# Mutating a minibinder against the ComE operon protein 2 deaminase domain

The target was the CMP/dCMP-type deaminase domain of ComE operon protein 2 from Bacillus subtilis.

Target sequence: SWNQYFMAQSHLLALRSTCPRLSVGATIVRDKRMIAGGYNGSIAGGVHCADEGCLMIDDHCARTIHAEMNAILQCSKFGVPTDGAEIYVTHYPCIQCCKSIIQAGIKTVYYAEDYKTHPYAQELFEQA

Starting binder sequence: MTKVKIYNPDDGIDEMSDEEYEEIYNLLKANLREYLTEAFNKIFDNGGSVEDPYRLFRKFFYKLRYYKFLRNILTEAFSEVLKEVLARR

This is the structural model for those sequences.
Amino acid sequence: SWNQYFMAQSHLLALRSTCPRLSVGATIVRDKRMIAGGYNGSIAGGVHCADEGCLMIDDHCARTIHAEMNAILQCSKFGVPTDGAEIYVTHYPCIQCCKSIIQAGIKTVYYAEDYKTHPYAQELFEQA
Amino acid sequence: MTKVKIYNPDDGIDEMSDEEYEEIYNLLKANLREYLTEAFNKIFDNGGSVEDPYRLFRKFFYKLRYYKFLRNILTEAFSEVLKEVLARR
């Protein structure tokens, strides 16, 4: 099915990640079409974790932008609406990405694996 | 309400028709081949050896360790692209 394609594509995008701790990929889909994709990585022109190591804050690398956020920002940069869309992410979103996903109007989150899944993120999705 | 559903890249493969399977497999392989071609050319343009692509393969193969479908795609794409890139040099 096309759900399998979009989740598989997210995993292939994750391979591009330079984060030594975890490779995450995400695709945003609207009306059965992929409208954005992303993987976790440093900002354009910034330092990569592979080059200078992770800048760890609370057991997370602060140097990188998460795959979900990069995908949402790609939509913003190119003027593509995310309201009513679906997101396919390789790992359960962190609290901050959960907030961003909700505020972007994304209605369905598909994930393949848990990684430091926080109860508050689960609660936020249920409340939304 | 935001729905949250677990779904991994191997779900539903056995339920695909042969035509759907081939279409999805080839689309994913083409995307991966494009990335690998760029990556291998960059390696060799910067003075790398054939050992560097194999190191990348081992890294990617481990990252996809839970997903047989994707590992098959990676193995085939890697072999084809490495051969093609080396033949052009």

Every structure and outcome described here came from computation rather than measurement.

## Thr2Val

The first mutant changed binder Thr2 to valine. The threonine, just ahead of the binder's strand, lay against target Phe125 and made a backbone hydrogen bond with target Ala128. For this binder, Thr2Val was predicted to help binding, and the mutant became the current lead. Val2 stayed against Phe125 and now paired its backbone with that residue. Trading a hydroxyl for a methyl probably suited the aromatic neighbour while adding little bulk.

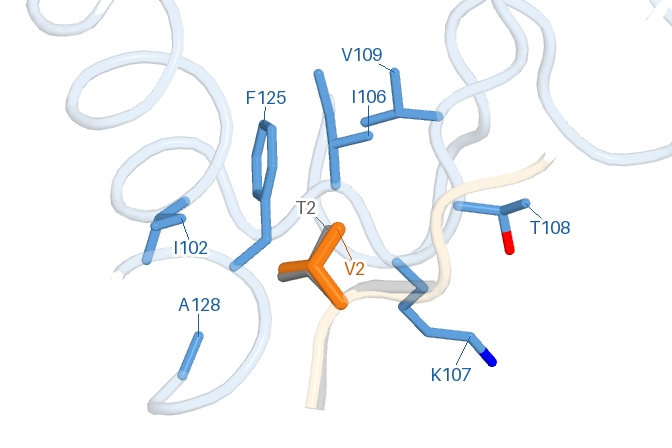
Binder Thr2Val, old side chain gray and new orange, with target residues including Ile102, Phe125 and Ala128 in blue. Dashes in these pictures mark polar contacts in a single prediction; the text counts only contacts that most of the models share.

## Val4Phe

Val4Phe enlarged a binder strand residue that sat among target Tyr92, Val109, Tyr111 and Phe125. Compared with the current lead, the mutant showed a loss of predicted affinity and was dropped. The ring reached target Cys98 but left Tyr111 and Phe125, and the binder's first two residues lost their backbone bonds to the target. It was probably too large to fit without displacing the N-terminus.

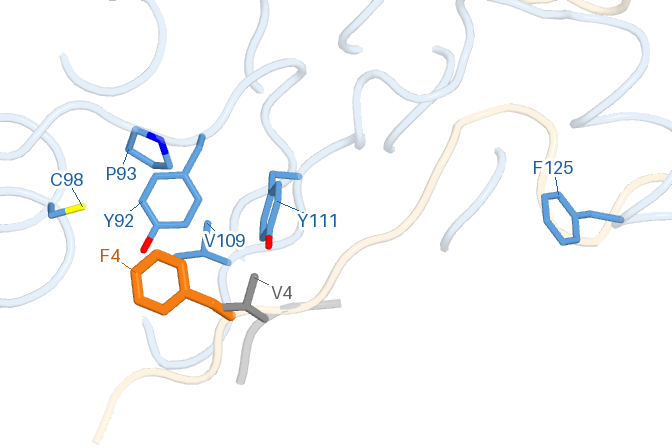
Binder Val4Phe among target Tyr92, Cys98, Val109, Tyr111 and Phe125.

## Ile24Thr, Asn31Leu and Leu70Tyr

This mutant combined Ile24Thr, Asn31Leu and Leu70Tyr. In the binder's first helix, Ile24 touched target Tyr5 and Asn31 hydrogen-bonded to target Tyr5 and Gln9; in its third, Leu70 met target Ala8 and His11. The mutant was predicted to associate far less readily than the current lead and was discarded.

Thr24 still touched Tyr5, but Leu31 exchanged both hydrogen bonds for contact with target Leu12, and Tyr70 lost His11. The missing polar bonds were a plausible cause, though no single mutation could be blamed.

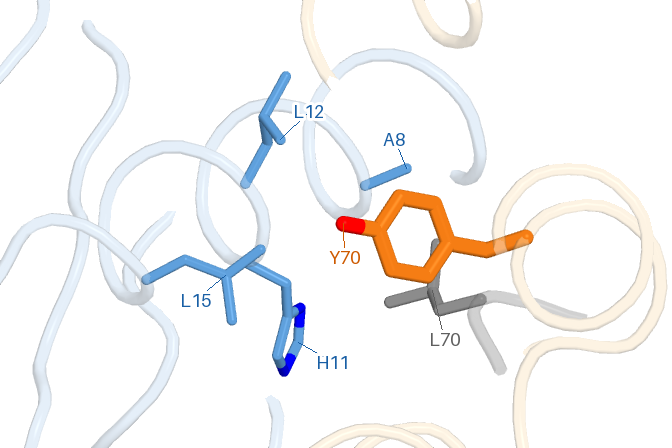
Binder Leu70Tyr beside target Ala8, His11, Leu12 and Leu15.

## Asp11Val

Asp11Val was tried in a binder loop, where the aspartate only grazed target Gln4. Modelled binding dropped, so the current lead stood. Val11 bonded to Gln4 through its backbone, while binder Tyr67 switched its hydrogen bond from target Glu113 to His11. A branched, hydrophobic residue may have suited this loop poorly, but the contacts gave no clear explanation.

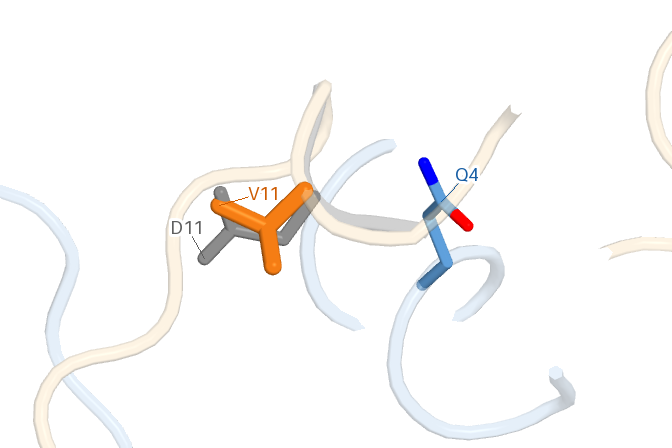
Binder Asp11Val near target Gln4.

## Ile6Trp

Ile6Trp replaced a binder strand residue that rested on target Tyr111. Predicted binding moved downward relative to the current lead, and isoleucine stayed. Tryptophan kept Tyr111 and added packing and a hydrogen bond at target Ala112, but binder Pro9 lost its bond to target Gln4 and binder Leu32 left target Leu12. Accommodating the large indole may have cost more elsewhere than it gained locally.

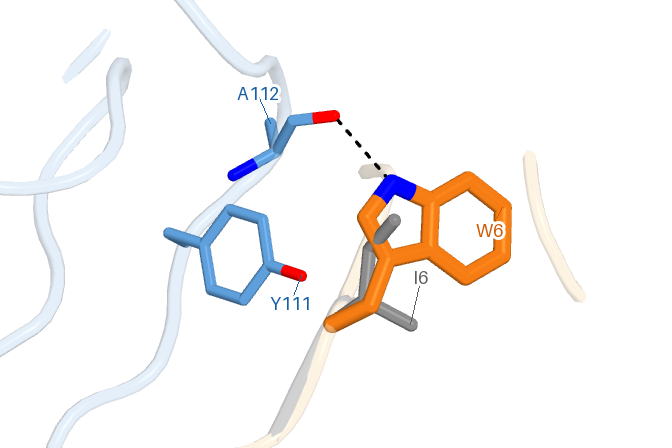
Binder Ile6Trp with target Tyr111 and Ala112.

## Phe60Asp

Phe60Asp put a charge in the binder's second helix, where the ring had covered target Leu15. The mutation was predicted to hinder binding severely and was not kept. Asp60 hydrogen-bonded to target Ser23 instead, and contacts changed as far away as binder Tyr7 and Pro9. The new bonds probably could not repay the loss of hydrophobic cover on Leu15.

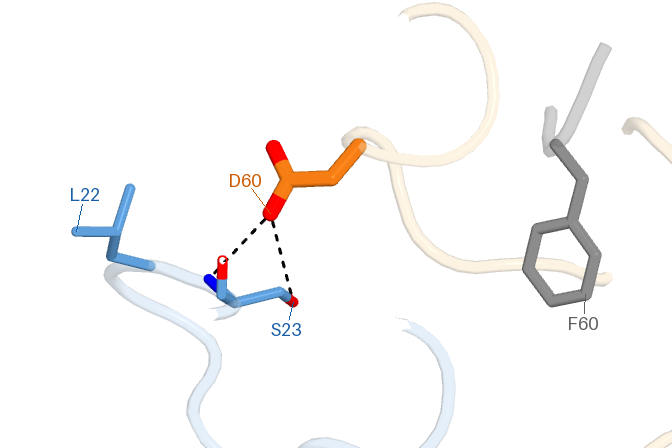
Binder Phe60Asp near target Leu22 and Ser23, with the old binder superimposed on the new pose.

## Val2Ile

Val2Ile added one carbon to binder Val2, which met target Phe125 through both side chain and backbone. In the prediction, this mutant probably associated less readily than the current lead, so valine remained. Isoleucine touched target Ile102, Lys107, Phe125 and Ala128, yet the backbone bonds of binder residues 1 and 2 disappeared. The extra bulk may have prevented close backbone pairing.

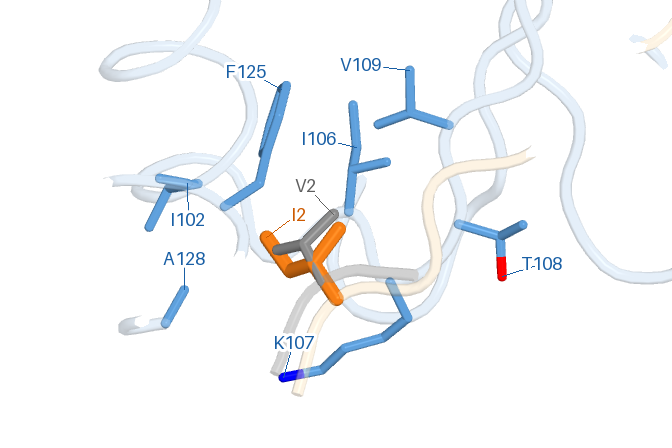
Binder Val2Ile among target Ile102, Lys107, Phe125 and Ala128.

## Ile6Tyr

Ile6Tyr replaced the binder isoleucine lying against target Tyr111. The mutant was predicted to associate about as readily as the current lead, which stayed in place. Tyrosine kept Tyr111 and added target Ala112, while binder Tyr7 lost contact with target Met7 and Tyr110. The gains and losses may simply have cancelled.

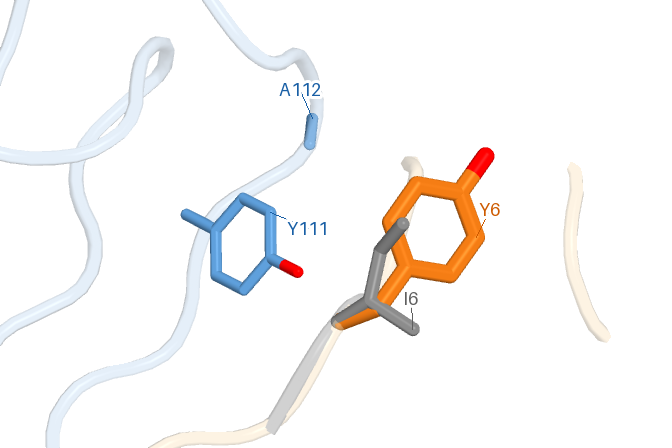
Binder Ile6Tyr with target Tyr111 and Ala112.

## Asp11Glu

Next came Asp11Glu, lengthening the binder loop residue that brushed target Gln4. Computed binding held steady, and the current lead was retained. Glutamate made the same marginal contact, so moving the charge outward apparently offered the target nothing new.

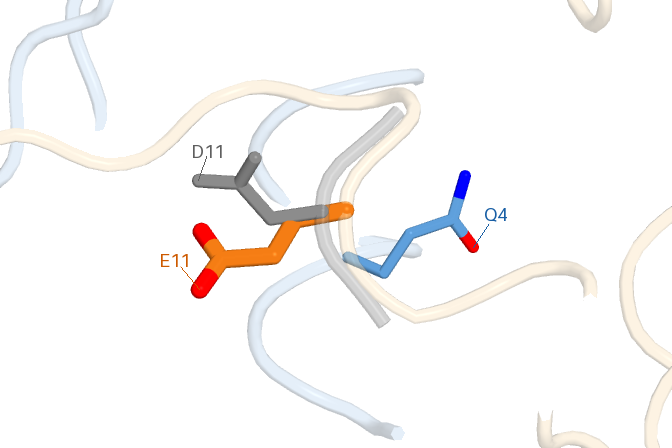
Binder Asp11Glu near target Gln4.

## Asp11Lys

Asp11Lys reversed the charge of the same binder residue at the edge of target Gln4. Predicted binding moved neither up nor down appreciably, and aspartate stayed. Lysine found no lasting partner on the target, suggesting that the sign of the charge mattered little here.

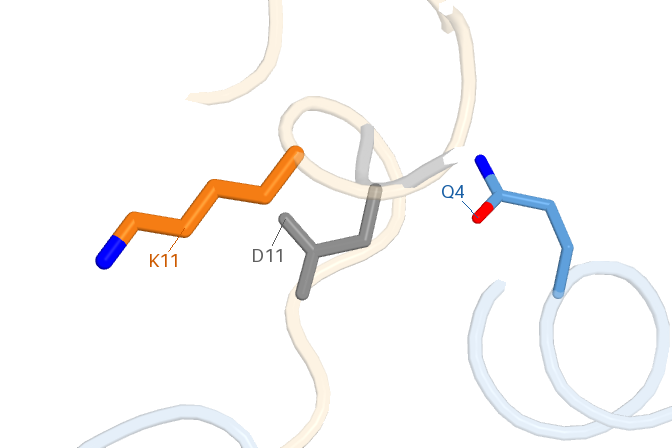
Binder Asp11Lys with target Gln4.

## Asn31Phe

Asn31Phe replaced the binder amide that hydrogen-bonded to target Tyr5 and Gln9. It was predicted to hinder binding greatly and was dropped. The ring lay against target Leu12, Leu13 and Arg16, both hydrogen bonds vanished, and distant binder Val2 and Tyr7 lost contacts too. As with the mutant containing Asn31Leu, hydrophobic contact seemed a poor substitute for a polar partner to this target helix.

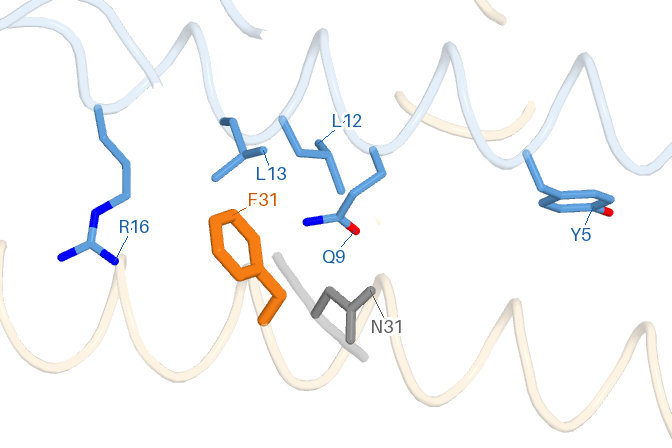
Binder Asn31Phe with target Tyr5, Gln9, Leu12, Leu13 and Arg16.

## Lys59His

Lys59His altered a residue of the binder's second helix that scarcely reached target Ser17. Against the current lead, the mutant showed essentially no change in predicted affinity and was not adopted. Histidine made no persistent target contact, as might be expected at the margin of an interface.

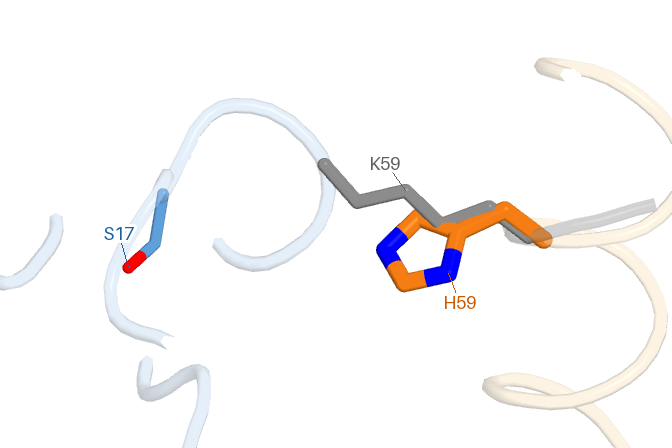
Binder Lys59His near target Ser17.

## Glu20Tyr

Glu20Tyr changed a residue in the binder's first helix that hydrogen-bonded to the backbone of target Ser1. The mutant was predicted to associate less readily than the current lead and was set aside. Tyrosine touched target Ser1 and Trp2 and bonded to both backbones, but binder Tyr7 and Pro9 lost their bonds to target Ser1 and Gln4, respectively. The ring may have disturbed how the target's N-terminus sat against that binder loop.

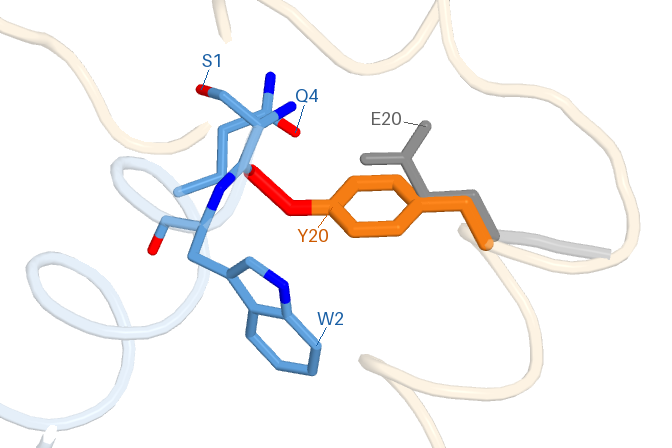
Binder Glu20Tyr with target Ser1, Trp2 and Gln4.

## Tyr7Gln

Tyr7Gln was tried just beyond the binder's strand. The tyrosine touched target Asn3, Gln4, Met7 and Tyr110, hydrogen-bonded to target Ser1, and paired its backbone with target Tyr111. Modelled binding rose slightly, making this mutant the current lead.

Glutamine preserved the packing and backbone pairing without the Ser1 bond. A slimmer, flexible side chain may have fitted more comfortably, although no new contact explained the gain.

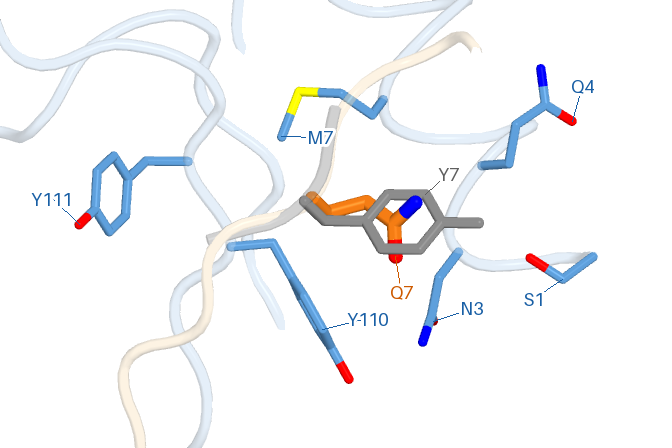
Binder Tyr7Gln among target Ser1, Asn3, Gln4, Met7, Tyr110 and Tyr111.

## Met1Gly, Ile6Gln and Asn31Thr

Met1Gly, Ile6Gln and Asn31Thr came together. Binder Met1 touched target Glu126 and paired its backbone with target Ala128, binder Ile6 rested on target Tyr111, and binder Asn31 by now bonded only to target Gln9. Predicted binding moved slightly upward, and all three mutations entered the current lead.

Gly1 kept the backbone bond, while Gln6 held Tyr111 and added a bond to the backbone of target Ala112. Thr31, unlike leucine or phenylalanine, preserved the Gln9 hydrogen bond, and it also nestled against Gln9 and target Leu12. Adding contacts while keeping these bonds may have helped, but the individual contributions could not be separated.

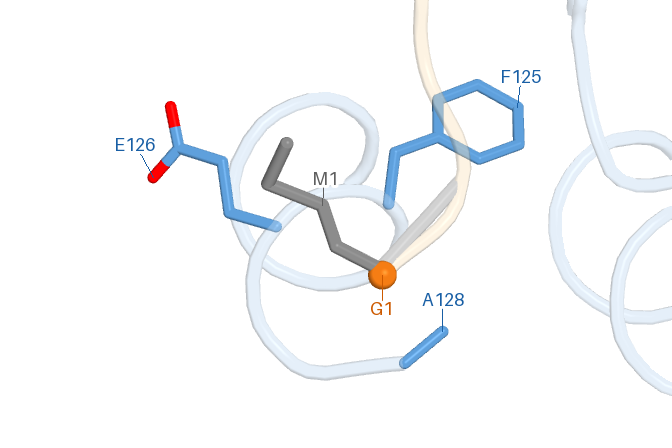
Binder Met1Gly beside target Phe125, Glu126 and Ala128.

## Lys63Gln

Lys63Gln removed a charge from the binder's second helix, where lysine lay along target Leu15 and bonded to target Ser23 and the Ser17 backbone. The mutation was predicted to be roughly neutral for binding and was not carried forward. Glutamine kept Leu15 and bonded to the backbone of target Ala14 instead. Covering Leu15 perhaps mattered more than the choice of polar partner.

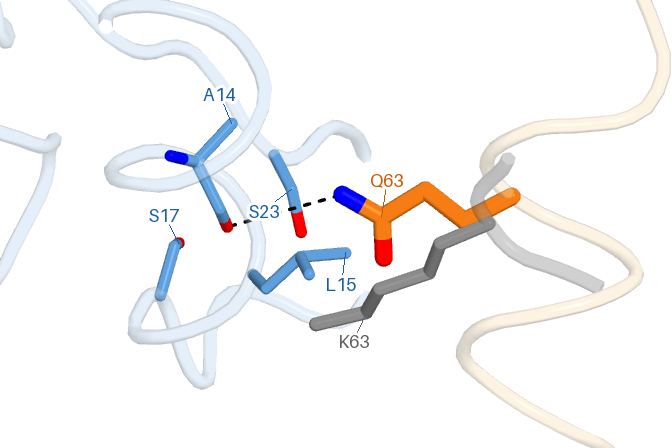
Binder Lys63Gln with target Ala14, Leu15, Ser17 and Ser23.

## Gln7Ala, Asp11Gln and Phe60Leu

This mutant carried Gln7Ala, Asp11Gln and Phe60Leu. Binder Gln7 touched target Asn3, Gln4, Met7 and Tyr110, binder Asp11 skimmed Gln4, and binder Phe60 covered target Leu15. Compared with the current lead, predicted affinity was about unchanged, and none of the mutations was kept.

Ala7 retained only Tyr110 and its backbone pairing with target Tyr111, Gln11 remained peripheral, and Leu60 still covered Leu15. Set beside Phe60Asp, this suggested that position 60 needed hydrophobicity more than a ring, though the mutations could have offset one another.

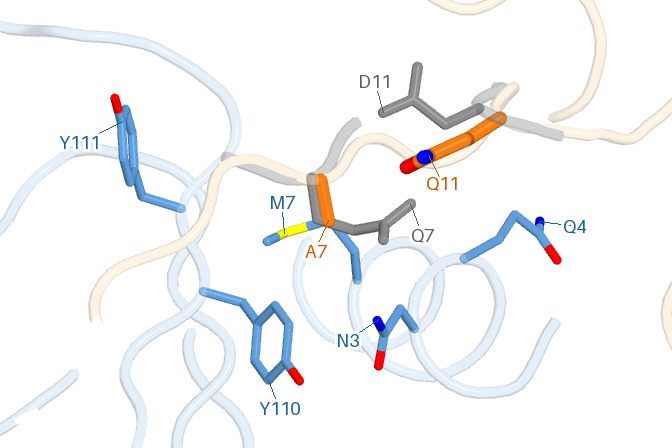
Binder Gln7Ala and Asp11Gln with target Asn3, Gln4, Met7, Tyr110 and Tyr111.

## Leu28Thr

Leu28Thr shortened a residue in the binder's first helix that pressed against target Tyr5, Ala8, Gln9 and Leu12. The mutant was predicted to associate slightly more readily than the current lead and replaced it. Threonine only brushed those residues, while binder Ile24 gained contact with target Ser1. The contacts did not readily explain the improvement, although a smaller side chain might have let the helices settle together.

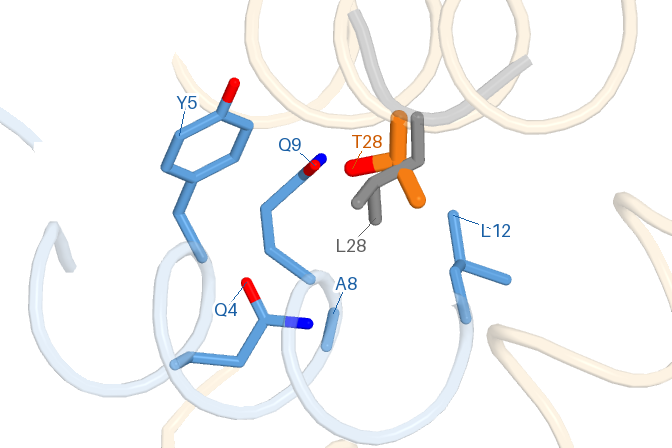
Binder Leu28Thr facing target Tyr5, Ala8, Gln9 and Leu12.

## The final design and what the target favored

The best design carried Met1Gly, Thr2Val, Ile6Gln, Tyr7Gln, Leu28Thr and Asn31Thr. It was predicted to bind far better than the starting binder, with a confidently modelled interface.

Final binder sequence: GVKVKQQNPDDGIDEMSDEEYEEIYNLTKATLREYLTEAFNKIFDNGGSVEDPYRLFRKFFYKLRYYKFLRNILTEAFSEVLKEVLARR

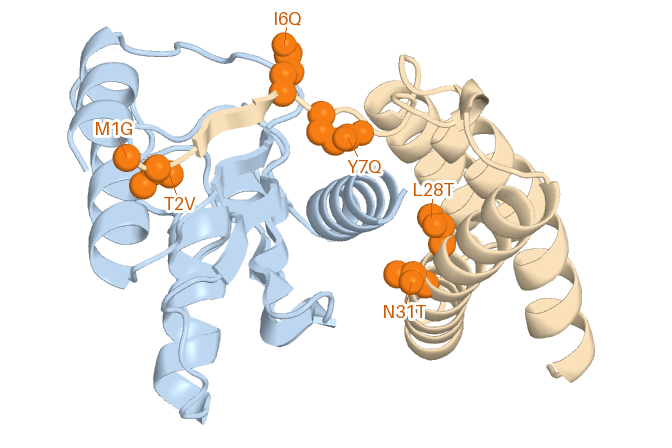
The final complex, with the target pale blue, the binder pale orange and side chains that differ from the start as orange spheres.

The predictions favored a binder whose N-terminal segment paired its backbone with target Lys107, Val109, Tyr111, Phe125 and Ala128. Compact valines suited binder positions 2 and 4, and glutamines served at 6 and 7. Along the target's N-terminal helix, the favored binder offered a small polar residue at 31 to bond with target Gln9, and a hydrophobic residue at 60 to cover target Leu15 alongside binder Lys63 and Leu64. Binder Pro9, Leu27, Leu32, Tyr35 and Tyr67 also lined that helix but were never varied. Threonine was slightly preferred to leucine at binder position 28, while 11, 59 and 63 tolerated polar substitutions.

The predictions argued against phenylalanine at binder position 4, tryptophan at 6, valine at 11, tyrosine at 20 and probably isoleucine at 2, and most strongly against a large hydrophobic residue at 31 or aspartate at 60. Overall, they favored modest side chains that preserved backbone pairing over larger ones that reached more of the target.